Reading a nanobody interface on a Vibrionaceae NIPSNAP protein

An arginine stood among glutamates on a helix of the target, a NIPSNAP domain-containing protein from Vibrionaceae, putting positive and negative charge side by side. The site also included tyrosines and a strand bearing valine and leucine. The binder was a nanobody of 124 residues.

Target sequence: MAIVELREYKLRPGMMKKWLVWMESQILPYQISKGMKVLNTFTHEDEQGEQWFIWLREFQSMEHREEVYARTYNEWWKETMRPKVFEHIYENEVRVRLLSPQTLMD

Starting nanobody: QVQLQESGGGLVQAGGSLRLSCAASGRTLRNGVMGWFRQAPGKEREFVATVLLINNYIVYADFVKGRFTLSRDNAKNMVYLQMNSLKPEDTAVYYCGAADDDYNLRDPDDYDYWGQGTQVTVSS

Co-folded model of the target and the binder:
Amino acid sequence: MAIVELREYKLRPGMMKKWLVWMESQILPYQISKGMKVLNTFTHEDEQGEQWFIWLREFQSMEHREEVYARTYNEWWKETMRPKVFEHIYENEVRVRLLSPQTLMD
Amino acid sequence: QVQLQESGGGLVQAGGSLRLSCAASGRTLRNGVMGWFRQAPGKEREFVATVLLINNYIVYADFVKGRFTLSRDNAKNMVYLQMNSLKPEDTAVYYCGAADDDYNLRDPDDYDYWGQGTQVTVSS
Repeated sequence: MAIVELREYKLRPGMMKKWLVWMESQILPYQISKGMKVLNTFTHEDEQGEQWFIWLREFQSMEHREEVYARTYNEWWKETMRPKVFEHIYENEVRVRLLSPQTLMD
Repeated sequence: QVQLQESGGGLVQAGGSLRLSCAASGRTLRNGVMGWFRQAPGKEREFVATVLLINNYIVYADFVKGRFTLSRDNAKNMVYLQMNSLKPEDTAVYYCGAADDDYNLRDPDDYDYWGQGTQVTVSS
């Protein structure tokens, strides 16, 4: 069963432009090279003025997601990239939802 | 912080059953994992079974072969491991582990919170 993962990251003050540059130049190319299928990316400002980065990733199954995650979040990522990610976003504010895609449009 | 408390270990004869429980308290784990690992003397901590908390996706180690069943009571923040058809090689300290994120479900290094463990001893 295909799944779509919706992830929302709250940006630390002043970090959105740096985050988007880094997402485009390094994070997205790396994660796509490991098998991540990224559908769309978005930004959103909430009612309190907080900045959010929102993105959708698709997997063929939960088992496929596990395989992609293992390739993507390796030791290099955990030591090098993950600390930098949390310099930009609040780890404890990450929101995740797993969605079931529906074929309602051709 | 998240605190984990295991219970249900003990001595059982080969072929018997035990049910392990893990209670989580403190901060709520919404997007993470809770699961079971085991460690026999002189061995590394070994993955047994885990559940992804956002959708109840459950993964088992290959050696389980249907003998163990992981279940969850979300309302009570409890995870259970029903262990059937126990063998002497299942003898180990069983640890409940948890993490706020679900990077590598099978890797104990990706788990941030641990209980003190409960001893399971299977005699022939």

Residues are numbered sequentially along each chain, not by an antibody scheme. Every structure and effect described here came from computer prediction, and none was measured.

That arginine was the target's Arg65, and it formed a salt bridge with Asp102 in the binder's CDR3 loop. In the same loop, Arg106 paired with target Glu66, Asp107 and Asp110 paired with target Lys78, and Tyr103 lay against target Tyr73 and Arg82. From CDR2, Tyr57 met target Met62 and Glu66, while Ile54 and Asn55 covered target Leu98. Asn31 in CDR1 hydrogen-bonded to the backbone of target Val94. Each mutant was made from the best design so far and compared with it.

Asn55Tyr with Tyr57Phe, both in CDR2, was predicted to be harmful. Tyr55 reached well beyond target Leu98 and hydrogen-bonded to target Glu5, but the binder's Ile54 lost its hold on Leu98. Phe57 still rested on target Met62 yet had no hydroxyl to offer Glu66. The added contacts apparently did not repay these losses.

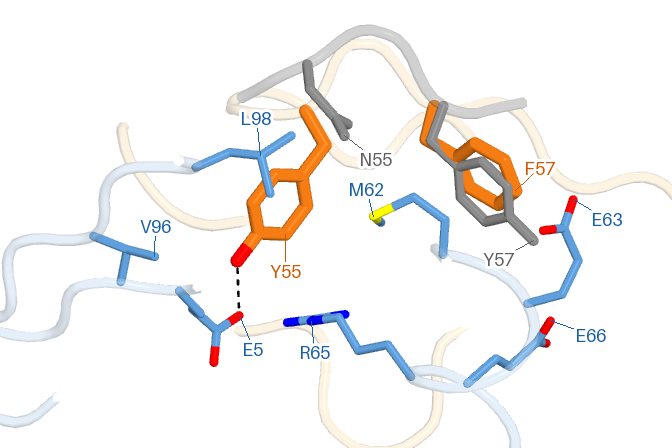
Asn55Tyr and Tyr57Phe near target Glu5, Met62, Glu66 and Leu98, with old side chains gray, new ones orange and target residues blue. The close-ups each come from a single predicted structure, whose polar contacts are dashed; the description keeps to bonds found in a majority of the models.

Leu52Gly with Arg106Lys was predicted to destabilize the complex severely, leaving no reliable binding mode. Leu52 in CDR2 had only grazed the target, though glycine may have loosened its loop. Lysine kept the charge that Arg106 presented to target Glu66, but lacked arginine's broad hydrogen-bonding head.

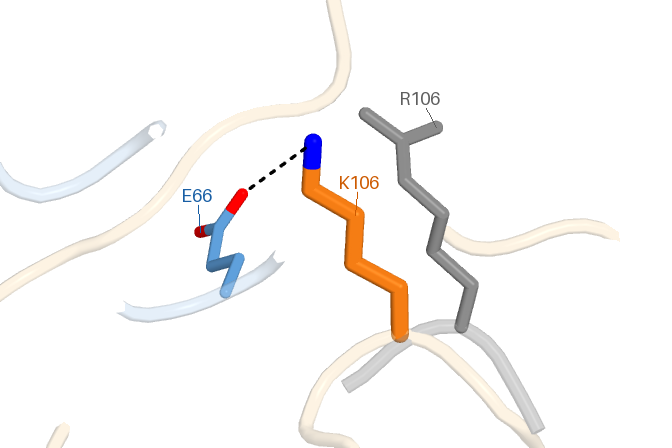
Arg106Lys beside target Glu66.

The mutant carrying Asn55Asp, Asp102Glu and Tyr103Leu underperformed badly in silico and could not be placed with confidence. It put a charge where Asn55 had touched the greasy target Leu98, lengthened the acid facing target Arg65, and removed the ring beside target Tyr73. Any of these could have mattered.

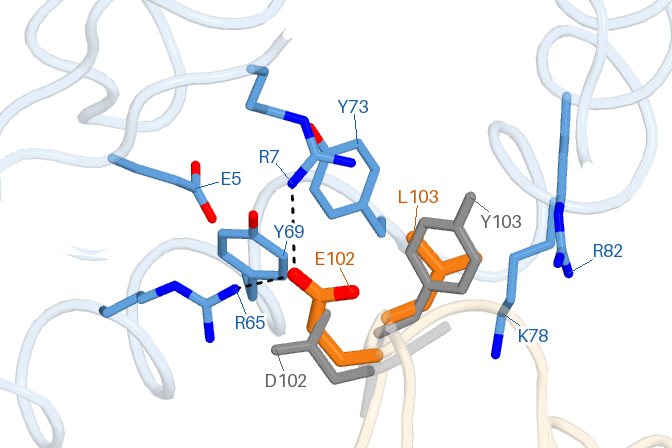
Tyr103Leu and Asp102Glu with target Arg65, Tyr69, Tyr73 and Arg82.

Asp101Gly with Asp102Asn was predicted to be very harmful, and the docking became uncertain. Removing Asp101 should have eased its repulsion from target Glu91, but glycine made CDR3 more flexible, and neutral Asn102 could not form a salt bridge with target Arg65.

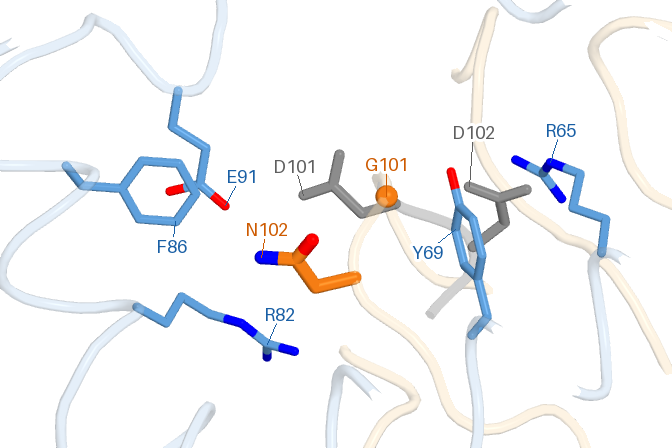
Asp102Asn and Asp101Gly, overlaid on the earlier design's pose, near target Arg65 and Glu91.

Asp102Phe with Asp107Thr also fell far behind in silico, with no trustworthy pose. Both mutations removed acids that had been paired with target bases, Arg65 and Lys78 respectively. A bulky, nonpolar ring was probably a poor substitute opposite Arg65.

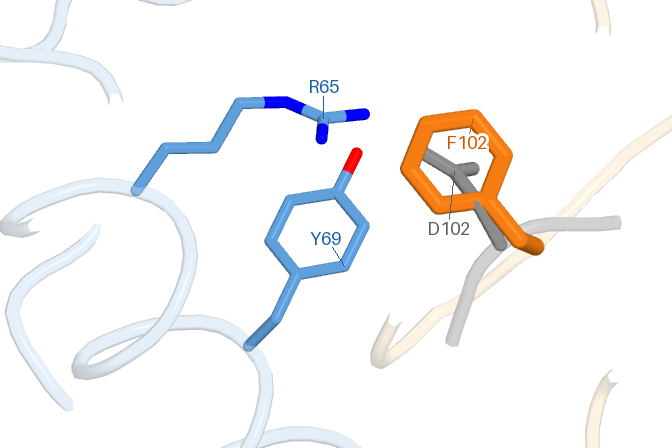
Asp102Phe with target Arg65 and Tyr69.

Combining Tyr57Arg, Asp102Asn and Asp110Leu was predicted to destabilize the complex greatly. No dependable arrangement emerged. The mutant gave up the ring on target Met62 and the acids facing target Arg65 and Lys78, so the damage could not be traced to one position.

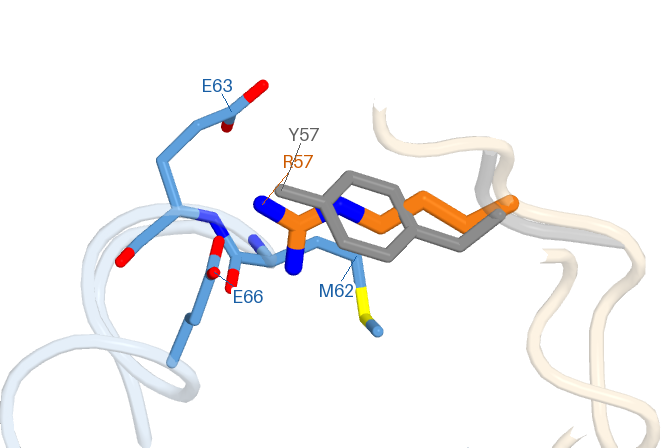
Tyr57Arg, superimposed on the earlier design's pose, near target Met62, Glu63 and Glu66.

Asn31Ile with Arg106Gly underperformed by a wide margin in silico, again without a convincing pose. Isoleucine's side chain could not hydrogen-bond to the backbone of target Val94 as Asn31 had, and glycine left nothing to pair with target Glu66.

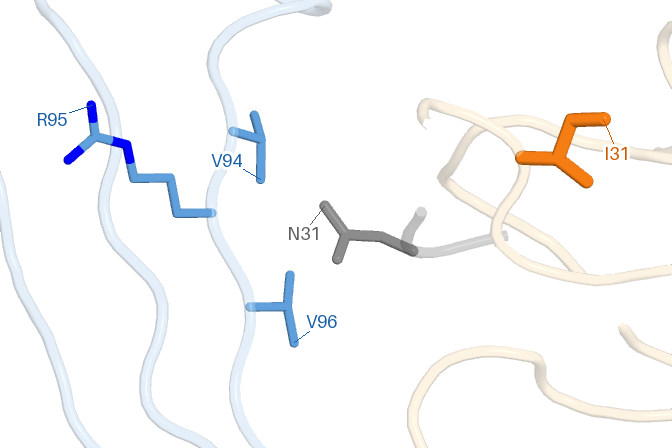
Asn31Ile, overlaid on the earlier design's pose, beside target Val94, Arg95 and Val96.

Leu53Trp with Leu105Tyr was predicted to stabilize the complex, and this mutant became the best design so far. Position 53 in CDR2 made no lasting contact with either side chain. In CDR3, Leu105 had only brushed target Glu66, whereas Tyr105 lay against it and donated a hydrogen bond, making this mutation the likelier source of the gain. Nearby contacts also shifted. The binder's Tyr57 moved its hydrogen bond from target Glu66 to Glu63, and its Tyr103 left target Arg82, settled against Tyr69 and hydrogen-bonded to Arg7.

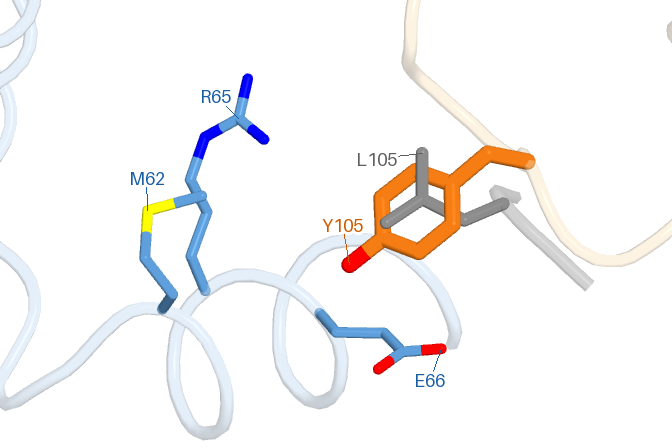
Leu105Tyr with target Met62, Arg65 and Glu66.

Arg30Trp with Tyr103Leu was predicted to be harmful. In CDR1, Arg30 had hydrogen-bonded to the backbone of target Asn92, albeit near the like charge of Arg95, while Trp30 found no stable partner. Leu103 still touched target Tyr69 and Tyr73 but lost the hydrogen bond to Arg7, suggesting that nonpolar contact alone was not enough there.

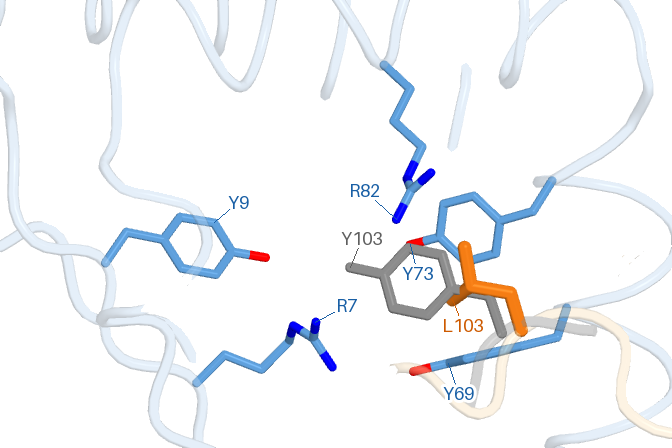
Tyr103Leu among target Arg7, Tyr69, Tyr73 and Arg82.

The mutant with Trp53Leu, Asn56Asp and Asp101Asn outperformed the best design so far in silico and took its place. Position 53 returned to leucine, and neither it nor position 56 made steady contact before or after. Asp101 had by then formed a salt bridge with target Arg82 while still lying near Glu91, and Asn101 engaged neither. Relief from repulsion may have outweighed the lost bridge, though the mutations were not tested separately. Tyr105 was carried forward, and the return of Leu53 suggested that tryptophan had been dispensable.

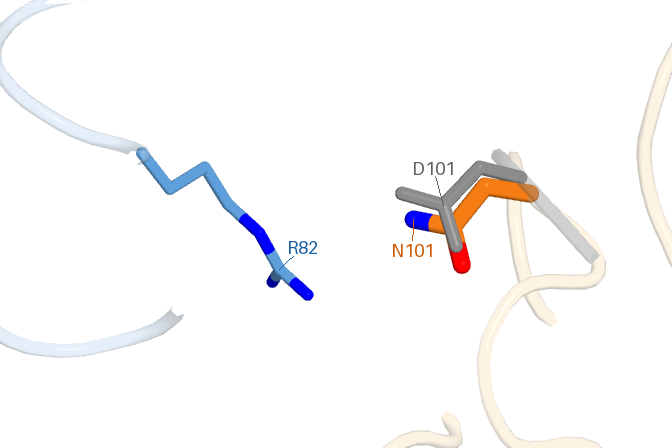
Asp101Asn near target Arg82.

Leu52Ala with Tyr103Trp was predicted to be strongly harmful. Ala52 lost leucine's light touch on target Met62 and Arg65. Trp103 kept the contacts with target Tyr69, Tyr73 and Arg82 and reached Phe86, but made no hydrogen bond to Arg7. The binder's Tyr57 and Tyr105 lost their hydrogen bonds too, as though the larger ring or the smaller residue at 52 had shifted the loops.

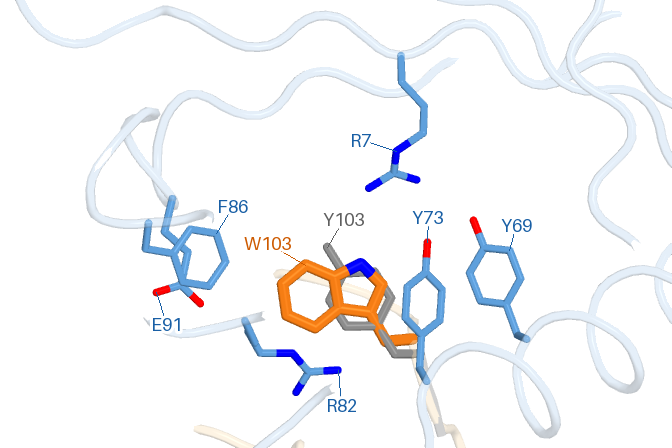
Tyr103Trp among target Arg7, Tyr69, Tyr73, Arg82 and Phe86.

A large destabilization was predicted for Leu52Tyr with Tyr57Gly, which had no well-defined pose. Glycine erased Tyr57's contact with target Met62 and its hydrogen bond to Glu63. A tyrosine at 52 may also have crowded the helix that leucine had just reached.

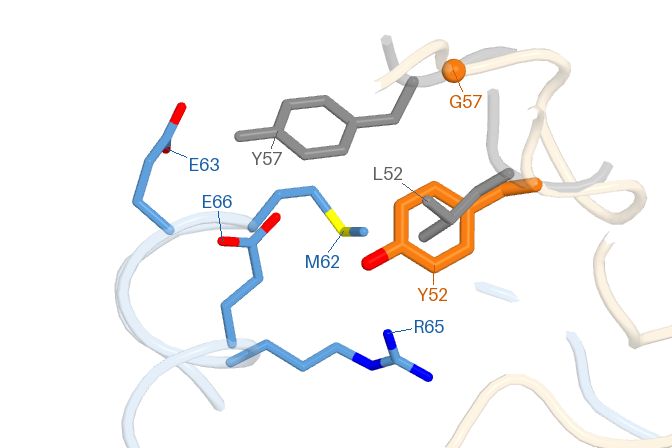
Leu52Tyr and Tyr57Gly facing target Met62, Glu63, Arg65 and Glu66.

Arg30Tyr with Asn104Thr underperformed in silico. Arg30 had no regular partner in this background, and Tyr30 only skimmed target Val96. In CDR3, Asn104 had hydrogen-bonded to the backbone of target Tyr73, whereas Thr104 bonded to Lys78 instead, and the binder's Tyr105 lost its bond to target Glu66. The backbone bond may have helped hold the loop in register.

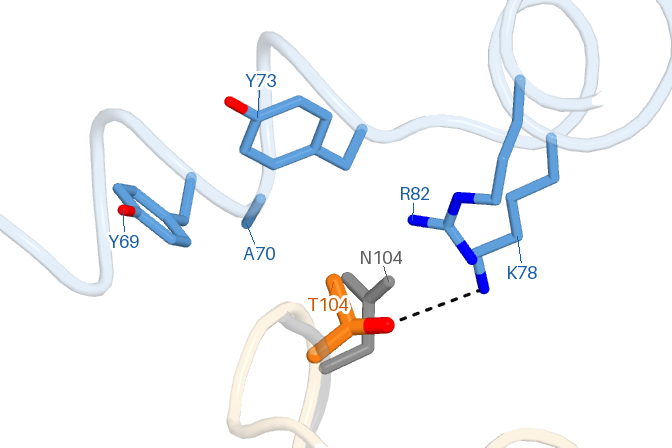
Asn104Thr near target Tyr73 and Lys78.

Asn31Met with Ile54Arg was predicted to be highly damaging, and its position on the target was unresolved. Methionine lacked the amide suited to the backbone of target Val94. Arginine brought a charge to the spot where Ile54 had covered target Leu98, probably a poor match for that nonpolar surface.

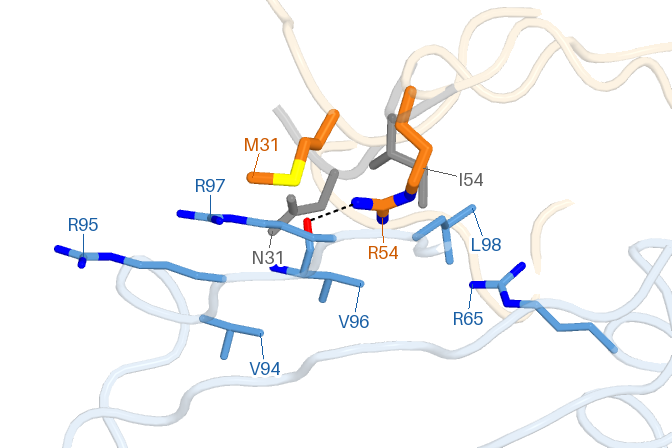
Ile54Arg and Asn31Met along target residues Val94 to Leu98.

Together, Arg30Thr, Ile54Tyr and Asn55Ile greatly underperformed in silico. Thr30, like Arg30, stayed clear of the target. Tyr54 left target Leu98 for Val96 and a hydrogen bond to Glu5, while Ile55 kept Leu98 and added Met62. The binder's Asn101 gained a bond to target Glu91, but its Tyr57 lost the bond to Glu63 and its Asp102 came near the like charge of Glu5. Extra bulk in CDR2 may have displaced the rest of the interface.

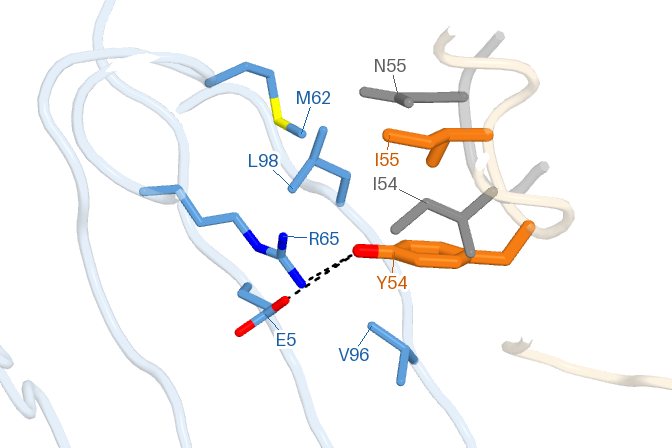
Ile54Tyr and Asn55Ile with target Glu5, Met62, Val96 and Leu98.

The combination of Asn55Val, Tyr103Trp and Tyr105His was predicted to destabilize the complex sharply and gave no credible docking. Besides altering the contact with target Leu98, it removed the tyrosine hydroxyls that had bonded to target Arg7 and Glu66. Tryptophan and histidine can donate hydrogen bonds, but not from the same place as tyrosine.

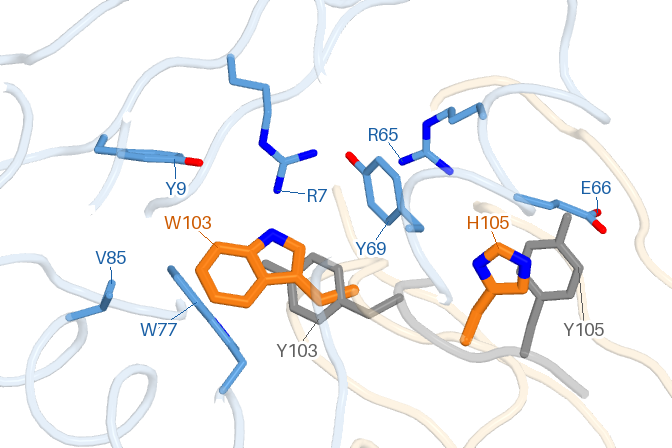
Tyr103Trp and Tyr105His near target Arg7, Glu66 and Tyr69.

Asn31Phe with Asp102Gln was predicted to do great harm. Phe31 lay on target Val94 and Val96 but could not reproduce the backbone hydrogen bond. Gln102 lost the salt bridge with target Arg65 and formed nothing lasting in its place.

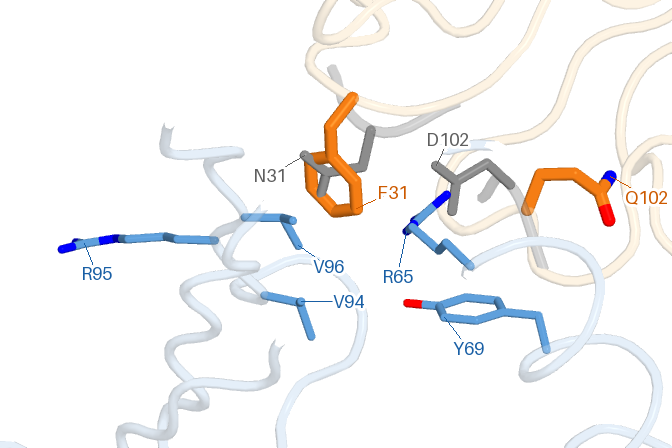
Asn31Phe and Asp102Gln with target Arg65, Val94 and Val96.

Asn31Phe with Tyr103Asp underperformed in silico. Phe31 again traded a hydrogen bond for nonpolar contact. Asp103 stayed against target Tyr73 and formed a salt bridge with Arg82, but lost Arg7 and Tyr69, while the binder's Ile54 picked up target Arg97. The setback was smaller than when Phe31 accompanied Gln102, suggesting that the aspartate at 102 was especially costly to lose.

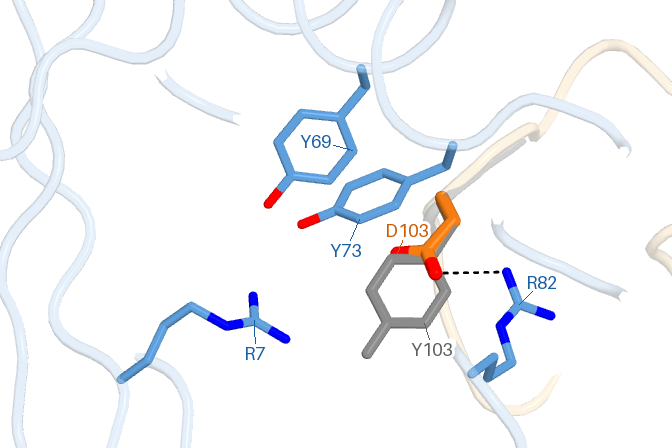
Tyr103Asp among target Arg7, Tyr69, Tyr73 and Arg82.

For Asn31Leu with Arg106Lys, the predicted effect was very harmful. Leu31 still touched target Val96 but lost the bond to the Val94 backbone. Lys106 preserved both the contact and the salt bridge with target Glu66, yet the neighboring Tyr105 lost its hydrogen bond to that glutamate. Keeping the charge did not guarantee the surrounding geometry, although either mutation could have been responsible.

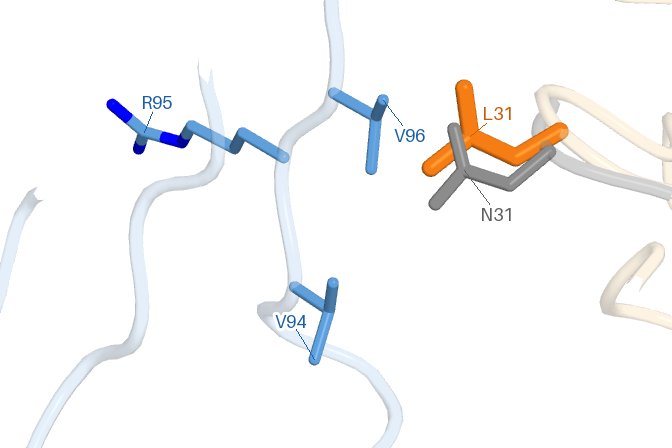
Asn31Leu beside target Val94, Arg95 and Val96.

The best design overall carried Asn56Asp, Asp101Asn and Leu105Tyr. It far outperformed the starting nanobody in silico, though its interface was predicted with only moderate confidence.

Final nanobody: QVQLQESGGGLVQAGGSLRLSCAASGRTLRNGVMGWFRQAPGKEREFVATVLLINDYIVYADFVKGRFTLSRDNAKNMVYLQMNSLKPEDTAVYYCGAADNDYNYRDPDDYDYWGQGTQVTVSS

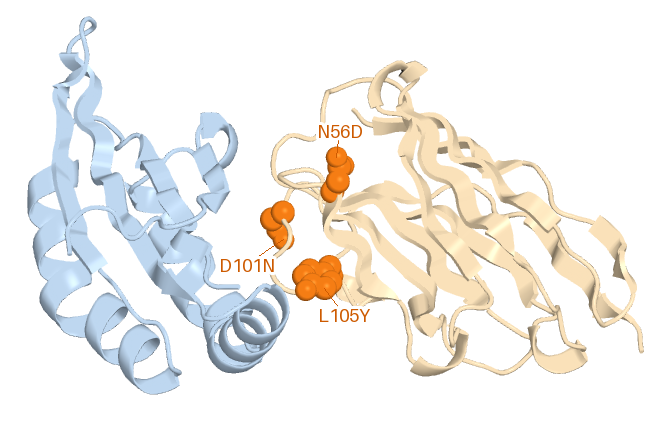
The whole final complex, with the target pale blue, the binder pale orange and side chains that differ from the start as orange spheres.

Because mutations always came in groups, the lessons for individual positions were inferences. The predictions favored a binder that answered the target's charged helix precisely, with Asp102 opposite Arg65 and both Tyr105 and Arg106 on Glu66. They favored tyrosine at 103, which combined ring contact on target Tyr69 and Tyr73 with a hydrogen bond to Arg7, and at 57, which spanned target Met62 and Glu63. Asparagines at 31 and 104 suited the target's backbone, modestly sized Ile54 and Asn55 suited its Leu98, and Asp110 remained paired with its Lys78. A neutral asparagine at 101 appeared preferable to an acid near target Glu91.

The predictions disfavored nonpolar residues at 31, glycine within the binding loops, extra bulk or charge over target Leu98, and even conservative replacements at 102 and 106. Against this target, they favored keeping well-placed hydrogen bonds and salt bridges over trading them for more surface contact.